A computed minibinder series against a cystatin domain-containing protein

The target is a cystatin domain-containing protein, and the binder is an 89-residue minibinder.

Target sequence: MAGGWNLKEISSKLPEDVEKGFKEVTQHLVGASYEPVLYAGSQVVAGFNYMIICKQILSDKDATEHLVKLVINVFNEKWSIVDIDEIV

Starting binder sequence: MDFAKEAEEMLKFVKRIRTKKNLERIIRVIIEIEESAIRQFADSPEELREVRDFLLELLEAAEEAAEKIEGVDEDLRRVIRELRRRLSQ

Predicted starting complex, target first:
């Protein structure tokens, strides 16, 4: 499915490999932690992009929460963040 | 498919929307999710209906939030109305 998103399961539970990639790219980020809310699909690119709606919890005294759209990529077994977009 | 848990979590945020910018962002995300669901569930109208119902719940909360936001122009209101019509089919 080149150029389109594939929603195999819409849930807070990520596919196993996507979950490992998500943890790899988010667990060391400074200033916030990220919790998946909705796995919203995958897209074939030079590897795969995955769209994940997340709760972002800031490392401030109020633990401020935002809803964000996170897009991550896997290419040649390497995970990276393509985009983090604040929604609310 | 049952999206009650996901809806509950996302609705907490959607109900907090107070700016046109955040309204536009949630509307765009709803559209993106529906486009993906249409491609994924082309042969499964029951599953597509379930996703659309979930998205409609989010949209209804966004519409309520929009009533409290100044500066929502007619173009955005038209997009929201068309999206509601499409999700309700």
């Amino acid at each position: 499915m080149a150029g389109g998103w594939n929603l195999k399961e819409i849930s807070s539970k990520l596919p196993e490999d996507v979950e490992k990639g998500f943890k790899e790219v988010t667990q060391h980020l400074v200033g916030a932690s990220y919790e998946p809310v909705l796995y919203a699909g995958s897209q074939v690119v030079a590897g795969f992009n995955y769209m994940i709606i997340c709760k972002q919890i800031l490392s401030d005294k109020d633990a401020t929460e935002h809803l964000v759209k996170l897009v991550i990529n896997v290419f040649n077994e390497k995970w990276s963040i393509v985009d983090i977009d604040e929604i609310v | 498919m049952d999206f009650a848990k996901e809806a509950e979590e996302m609705l907490k945020f959607v109900k907090r929307i107070r700016t046109k910018k955040n309204l536009e962002r949630i509307i765009r995300v709803i559209i993106e999710i529906e486009e993906s669901a249409i491609r994924q569930f082309a042969d499964s109208p029951e599953e597509l209906r379930e996703v659309r119902d979930f998205l409609l719940e989010l949209l209804e909360a966004a519409e309520e939030a929009a009533e409290k936001i100044e500066g929502v122009d007619e173009d955005l209101r038209r997009v929201i109305r068309e999206l509601r019509r499409r999700l309700s089919q």

Every structure and every binding outcome described here is computed, not measured at the bench.

The first variant carries I26K, on the binder's second helix. It ranks far worse than the starting design, which therefore remains the current lead. In the lead, I26 rests against the target's I87, a nonpolar contact between two branched side chains. With lysine there, the model does not place the residue reliably, so its new contacts cannot be read. A likely reason for the predicted loss is that a charged side chain is a poor replacement for a greasy one facing isoleucine.

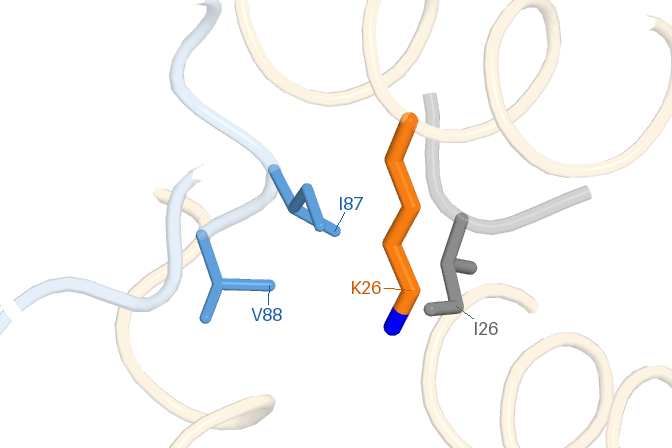
I26K in close-up, with the old side chain in gray, the new one in orange and the target's I87 and V88 in blue. Only one of the repeated predictions is pictured each time, with dashes for its possible hydrogen bonds; the text follows the consensus of the predictions, so the two can differ.

The next variant is K15R, on the binder's first helix. Predicted affinity is essentially unchanged, and the starting design is still the current lead. Neither the lysine nor the arginine makes a lasting contact with the target. The substitution also keeps the positive charge, so a flat result is unsurprising at a position that seems to sit outside the interface.

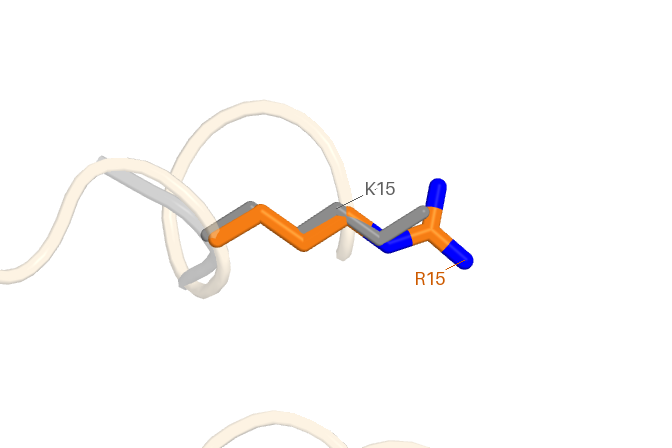
K15R in close-up, with no target residue close enough to be drawn.

M1L changes the first residue of the binder, in the loop ahead of helix 1. Predicted binding is no different from that of the current lead, which is kept. M1 has no steady partner on the target, while L1 just grazes the target's I10. One nonpolar side chain replaces another at a loose chain end, and so slight a contact probably adds little.

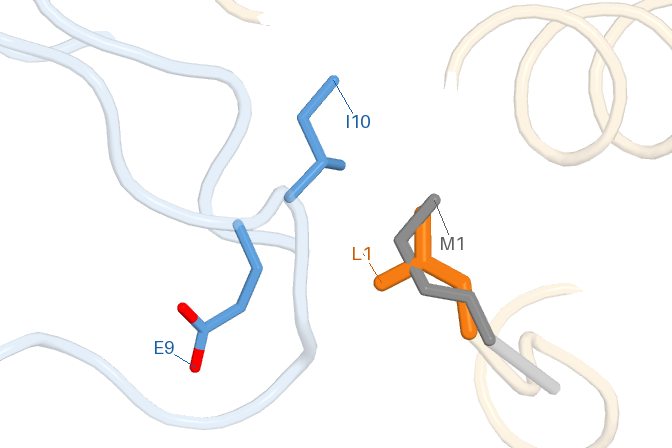
M1L in close-up, with the target's E9 and I10.

I17S falls in the loop between the binder's first two helices. Predicted affinity is lower, and the current lead does not change. I17 sits against the target's V88, whereas S17 only brushes it. The binder's I26 picks up a contact with V88, but M10, on helix 1, loses its contact with V37. Serine is smaller and polar, so it probably covers the valine less well, and the new contact from I26 does not make up for that in the prediction.

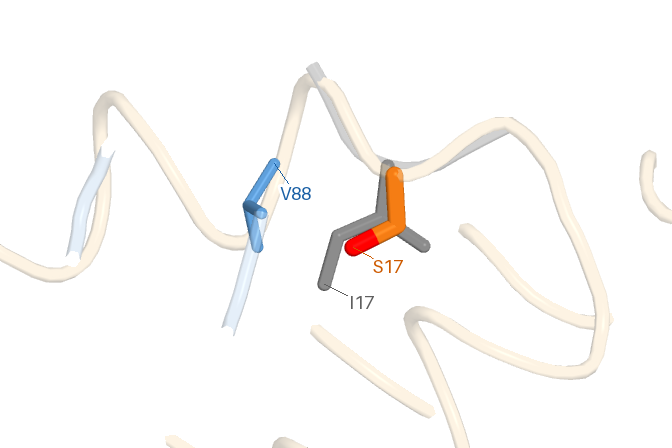
I17S in close-up, with the target's V88.

Two substitutions come together in the next variant, R39H + F54L, one on helix 2 and one on helix 3. The pair ranks level with the current lead and is not carried forward. In the lead, R39 lies against the target's G4 and its side chain hydrogen-bonds to the backbone of W5; H39 holds no steady contact. L54 still meets the target's L38, as F54 does. The binder's K12 also ends up near the target's K55, two positive charges close together. Because the substitutions are tested as a pair, their separate effects are unknown, though the result hints that the contacts of R39 are worth little.

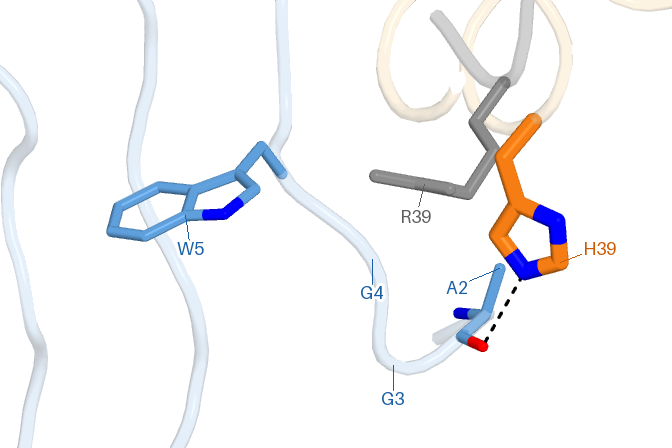
R39H in close-up, with the target's A2, G3, G4 and W5.

R39K tests the same helix 2 position alone. Again the predicted affinity holds steady, and the starting design remains the current lead. K39 gives up the contact with G4 and the hydrogen bond to the W5 backbone, but touches W5 itself. Nearby, the binder's F41 gains a contact with the target's L7. Lysine preserves the positive charge, and the new contacts may offset the lost ones.

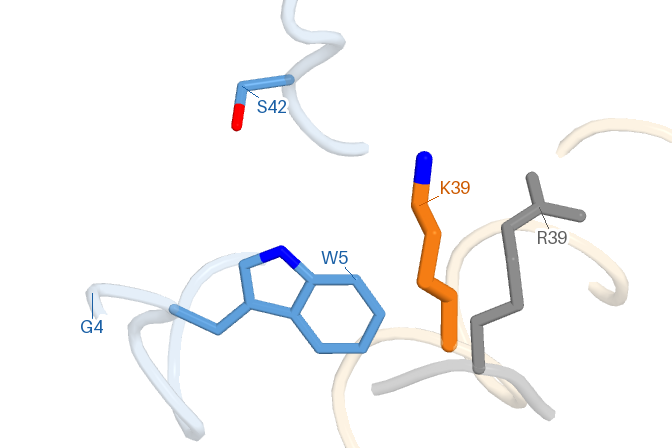
R39K in close-up, with the target's G4, W5 and S42.

F13M is on helix 1, where F13 touches five target residues: K55, E65, H66, L67 and V88. This variant ranks far worse, so the current lead stands. M13 keeps E65, H66 and L67 but loses K55 and V88. The disturbance spreads along the helix: E6 loses its hydrogen bond to the backbone of the target's S12, E9 loses V37, and E9 now lies near E65, negative beside negative. Methionine is nonpolar too, but it lacks the broad, rigid ring of phenylalanine, which probably explains why it spans this patch less completely.

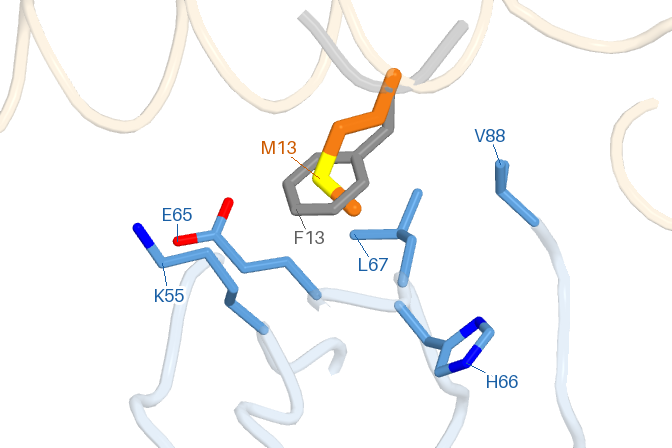
F13M in close-up, with the target's K55, E65, H66, L67 and V88.

E6P is near the beginning of helix 1. Predicted binding is stronger, and this variant becomes the current lead. E6 reaches the backbone of the target's S12 with a side-chain hydrogen bond. P6 gives that up and instead rests against S12 and L38. On helix 2, the side chain of the binder's Q40 also gains a hydrogen bond to the backbone of K8. A plausible reading is that a compact nonpolar side chain suits the neighborhood of L38 better than a charged one.

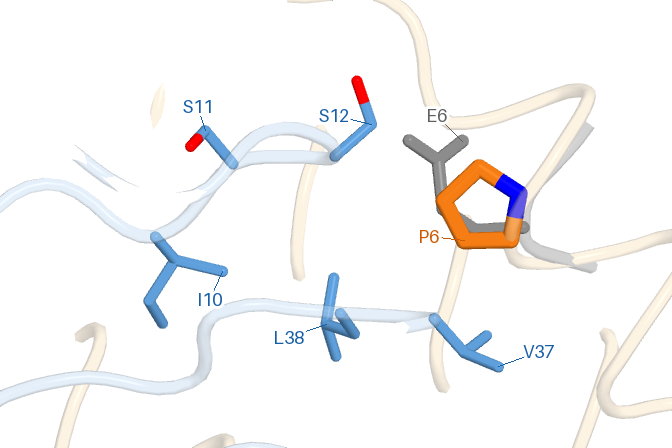
E6P in close-up, with the target's I10, S11, S12, V37 and L38.

R39E returns to position 39, now with P6 in place. Predicted affinity rises, and E6P + R39E is the new current lead. The direct contacts say little about why: R39 in the previous lead only skims the target's S42, and E39 only skims G3. The clearer changes are at neighboring binder residues. E32 gains a hydrogen bond to the target's W5. Q40 moves from contact with K8 to contact with N6, and its hydrogen bond to K8 now comes from its own backbone rather than its side chain. These shifts accompany the gain, but they do not prove its cause.

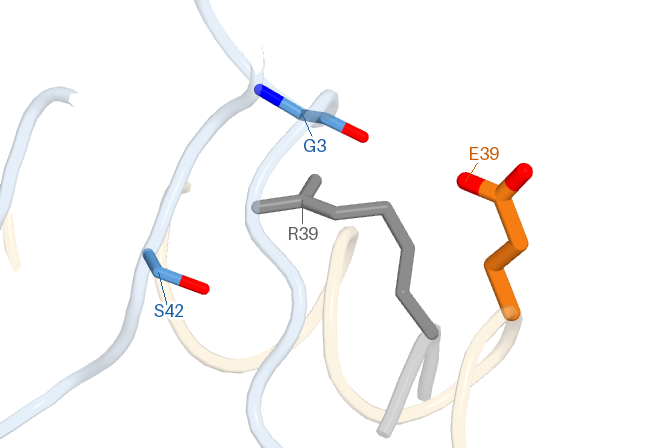
R39E in close-up, with the target's G3 and S42.

R25L + E39S places two substitutions on helix 2. The variant ranks worse, and the current lead is retained. R25 pairs its positive charge with the target's E86 and also lies along I87; L25 keeps I87 but cannot form the charge pair. S39 loses the faint touch on G3. Elsewhere, the binder's E32 loses its hydrogen bond to W5, the Q40 backbone loses its bond to K8, and F41 loses L7. The missing charge pair is a reasonable suspect, but the two substitutions are not separated here.

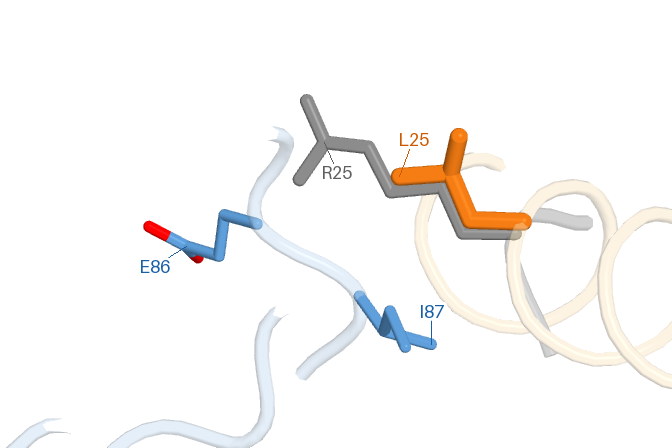
R25L in close-up, with the target's E86 and I87.

P6V + A37F combines a change near the beginning of helix 1 with one on helix 2. Predicted binding is far weaker, so the lead does not move. V6 touches the same S12 and L38 as P6. A37 has only a light contact with the target's L7, while the much larger F37 reaches I10. Around them, the binder's F3 loses L38, M10 loses I53, and E32 loses its hydrogen bond to W5. The bulk of F37 may push neighboring residues out of place, but valine's share of the damage cannot be excluded.

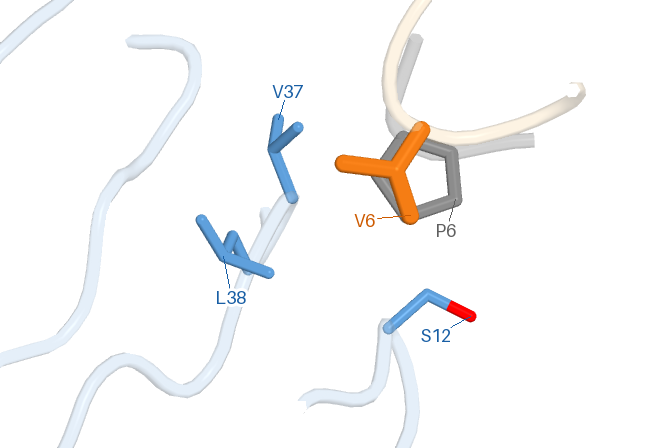
P6V in close-up, with the target's S12, V37 and L38.

F3I + Q40S pairs a change in the binder's leading loop with one on helix 2. Predicted affinity is higher, and both substitutions are carried forward, so the current lead is now E6P + R39E + F3I + Q40S. I3 keeps the contact with the target's I10 but drops L38. S40 leaves N6 and loses the backbone bond to K8, yet its side chain hydrogen-bonds to the backbone of W5 and L7 while staying against L7. At the chain end, M1 now meets I10 and D2 forms hydrogen bonds with S12, one of them between the two backbones. M10, however, loses V37. Serine's short polar side chain appears well matched to exposed backbone, but neither substitution can be given the credit alone.

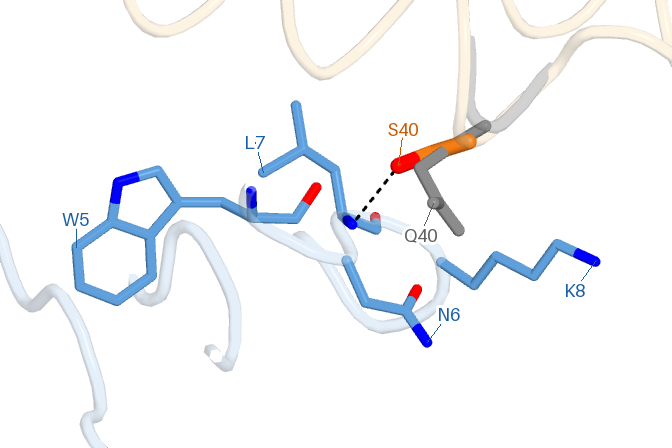
Q40S in close-up, with the target's W5, N6, L7 and K8.

S36V is on helix 2, facing the target's W5 and L7. It ranks on a par with the current lead, which is kept. V36 touches the same two residues as S36, while the nearby E32 loses its hydrogen bond to W5. Serine and valine are similar in size, which may be why either fits. Valine's extra nonpolar surface brings no predicted gain.

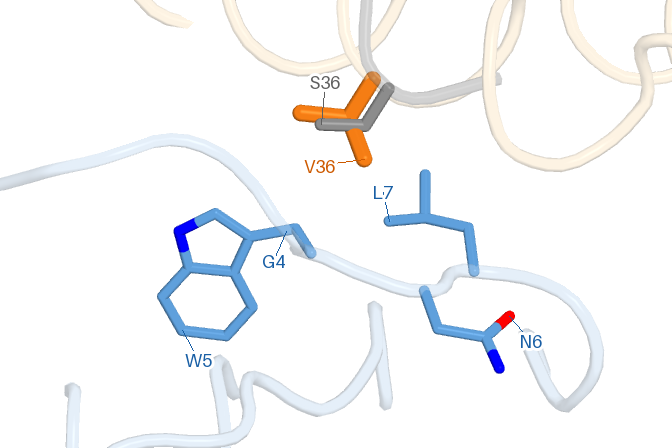
S36V in close-up, with the target's G4, W5, N6 and L7.

F13Y revisits the aromatic position on helix 1. There is no real change in predicted affinity, and F13 stays in the current lead. Y13 preserves all five contacts, with K55, E65, H66, L67 and V88, and adds a hydrogen bond to E65. The shared aromatic ring probably accounts for the steady result; the added hydroxyl group earns nothing visible in the ranking.

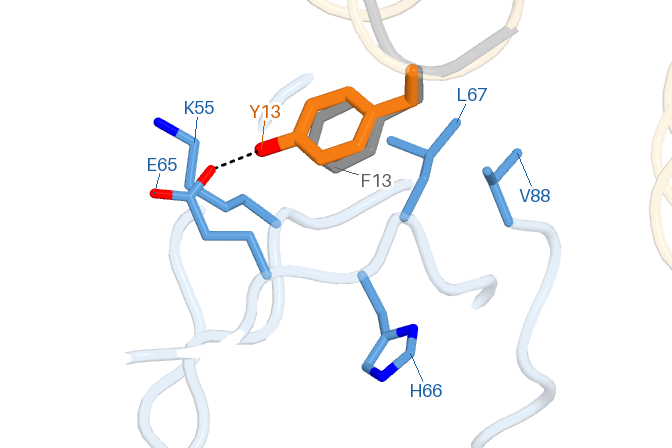
F13Y in close-up, with the target's K55, E65, H66, L67 and V88.

E39R restores arginine at position 39 of helix 2 in the current lead. Predicted binding comes out level, and E39 is kept. E39 has no steady partner here, while R39 lightly touches the target's G3, G4 and W5. In exchange, E32 loses its hydrogen bond to W5 and S36 loses its contact with the same residue. Reversing the charge makes little difference in this setting, so the earlier gain from R39E seems to depend on the surrounding sequence.

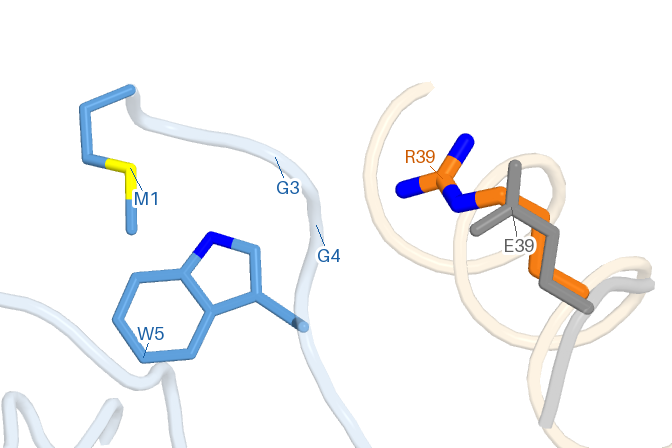
E39R in close-up, with the target's M1, G3, G4 and W5.

I26V makes a milder change at the helix 2 position that faces I87. Predicted affinity stays where it was, and the current lead is unchanged. V26 touches I87 and V88 only lightly, where I26 sits firmly against I87. Valine is slightly smaller but still nonpolar, which may be enough here.

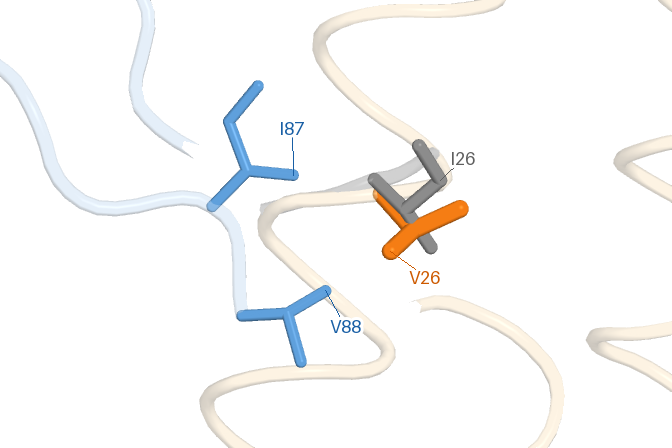
I26V in close-up, with the target's I87 and V88.

N22A is at the beginning of helix 2. This variant ranks about equal to the current lead and does not replace it. The side chain of N22 hydrogen-bonds to the backbone of the target's I87; A22 cannot, and merely brushes I87 and V88. Meanwhile, the side chain of the binder's R25 gains hydrogen bonds to the backbone of E86 and I87, which may compensate for the lost one.

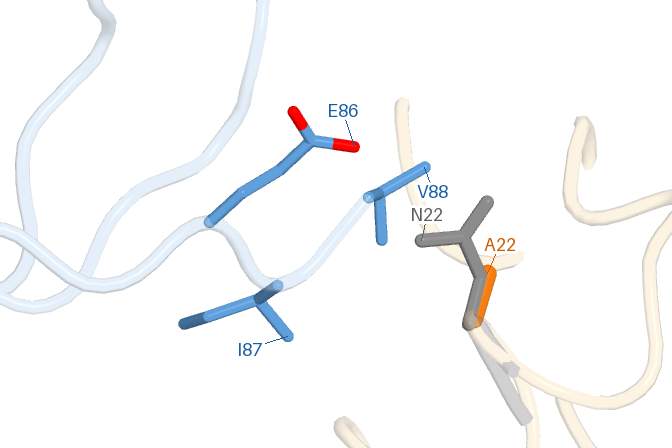
N22A in close-up, with the target's E86, I87 and V88.

The overall best design is therefore the one carrying E6P + R39E + F3I + Q40S, and it ranks far better than the starting design.

Final binder sequence: MDIAKPAEEMLKFVKRIRTKKNLERIIRVIIEIEESAIESFADSPEELREVRDFLLELLEAAEEAAEKIEGVDEDLRRVIRELRRRLSQ

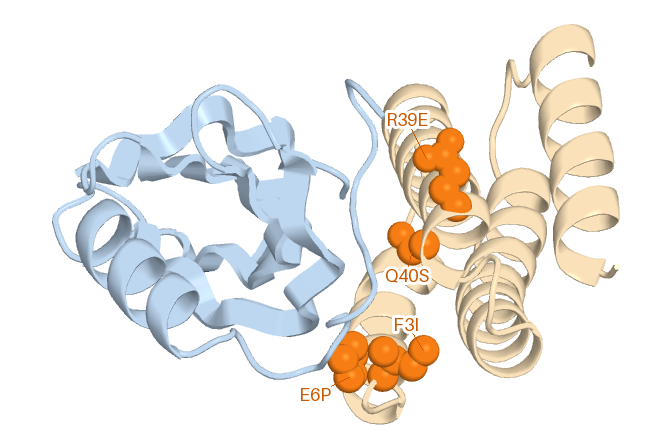
The whole final complex, with the target in pale blue, the binder in pale orange and the side chains that differ from the start as orange spheres.

Taken together, the predictions favor a binder that covers the target's nonpolar patches closely and places its polar groups where they have a partner. Position 13 is the clearest case: it wants an aromatic ring against K55, E65, H66, L67 and V88. Phenylalanine and tyrosine serve equally well, while the flexible methionine is costly. Positions 17 and 26, facing V88 and I87, want nonpolar side chains. Isoleucine or valine is accepted at 26, but lysine is strongly disfavored there, and serine at 17 weakens predicted binding.

At position 6, beside S12 and L38, proline is favored over glutamate; valine remains unresolved because it was tried only together with A37F. That pairing is also a reason for caution about a large ring at position 37. Arginine at 25 looks worth keeping for its charge pair with E86, although the evidence against leucine comes from a double substitution. Along the target's W5 to K8 stretch, serine at 40 and isoleucine at 3, which meets I10, belong to a favorable pair whose shares are unknown. Serine and valine are interchangeable at 36.

Other positions are more forgiving. The hydrogen bond from N22 appears dispensable in the final design, and position 39 depends on context: glutamate helps in one background, yet arginine does as well in a later one. The main things to avoid are charge or lost bulk against the I87 and V88 patch, a thin side chain in place of the ring at 13, and the assumption that one more contact or hydrogen bond must improve predicted affinity.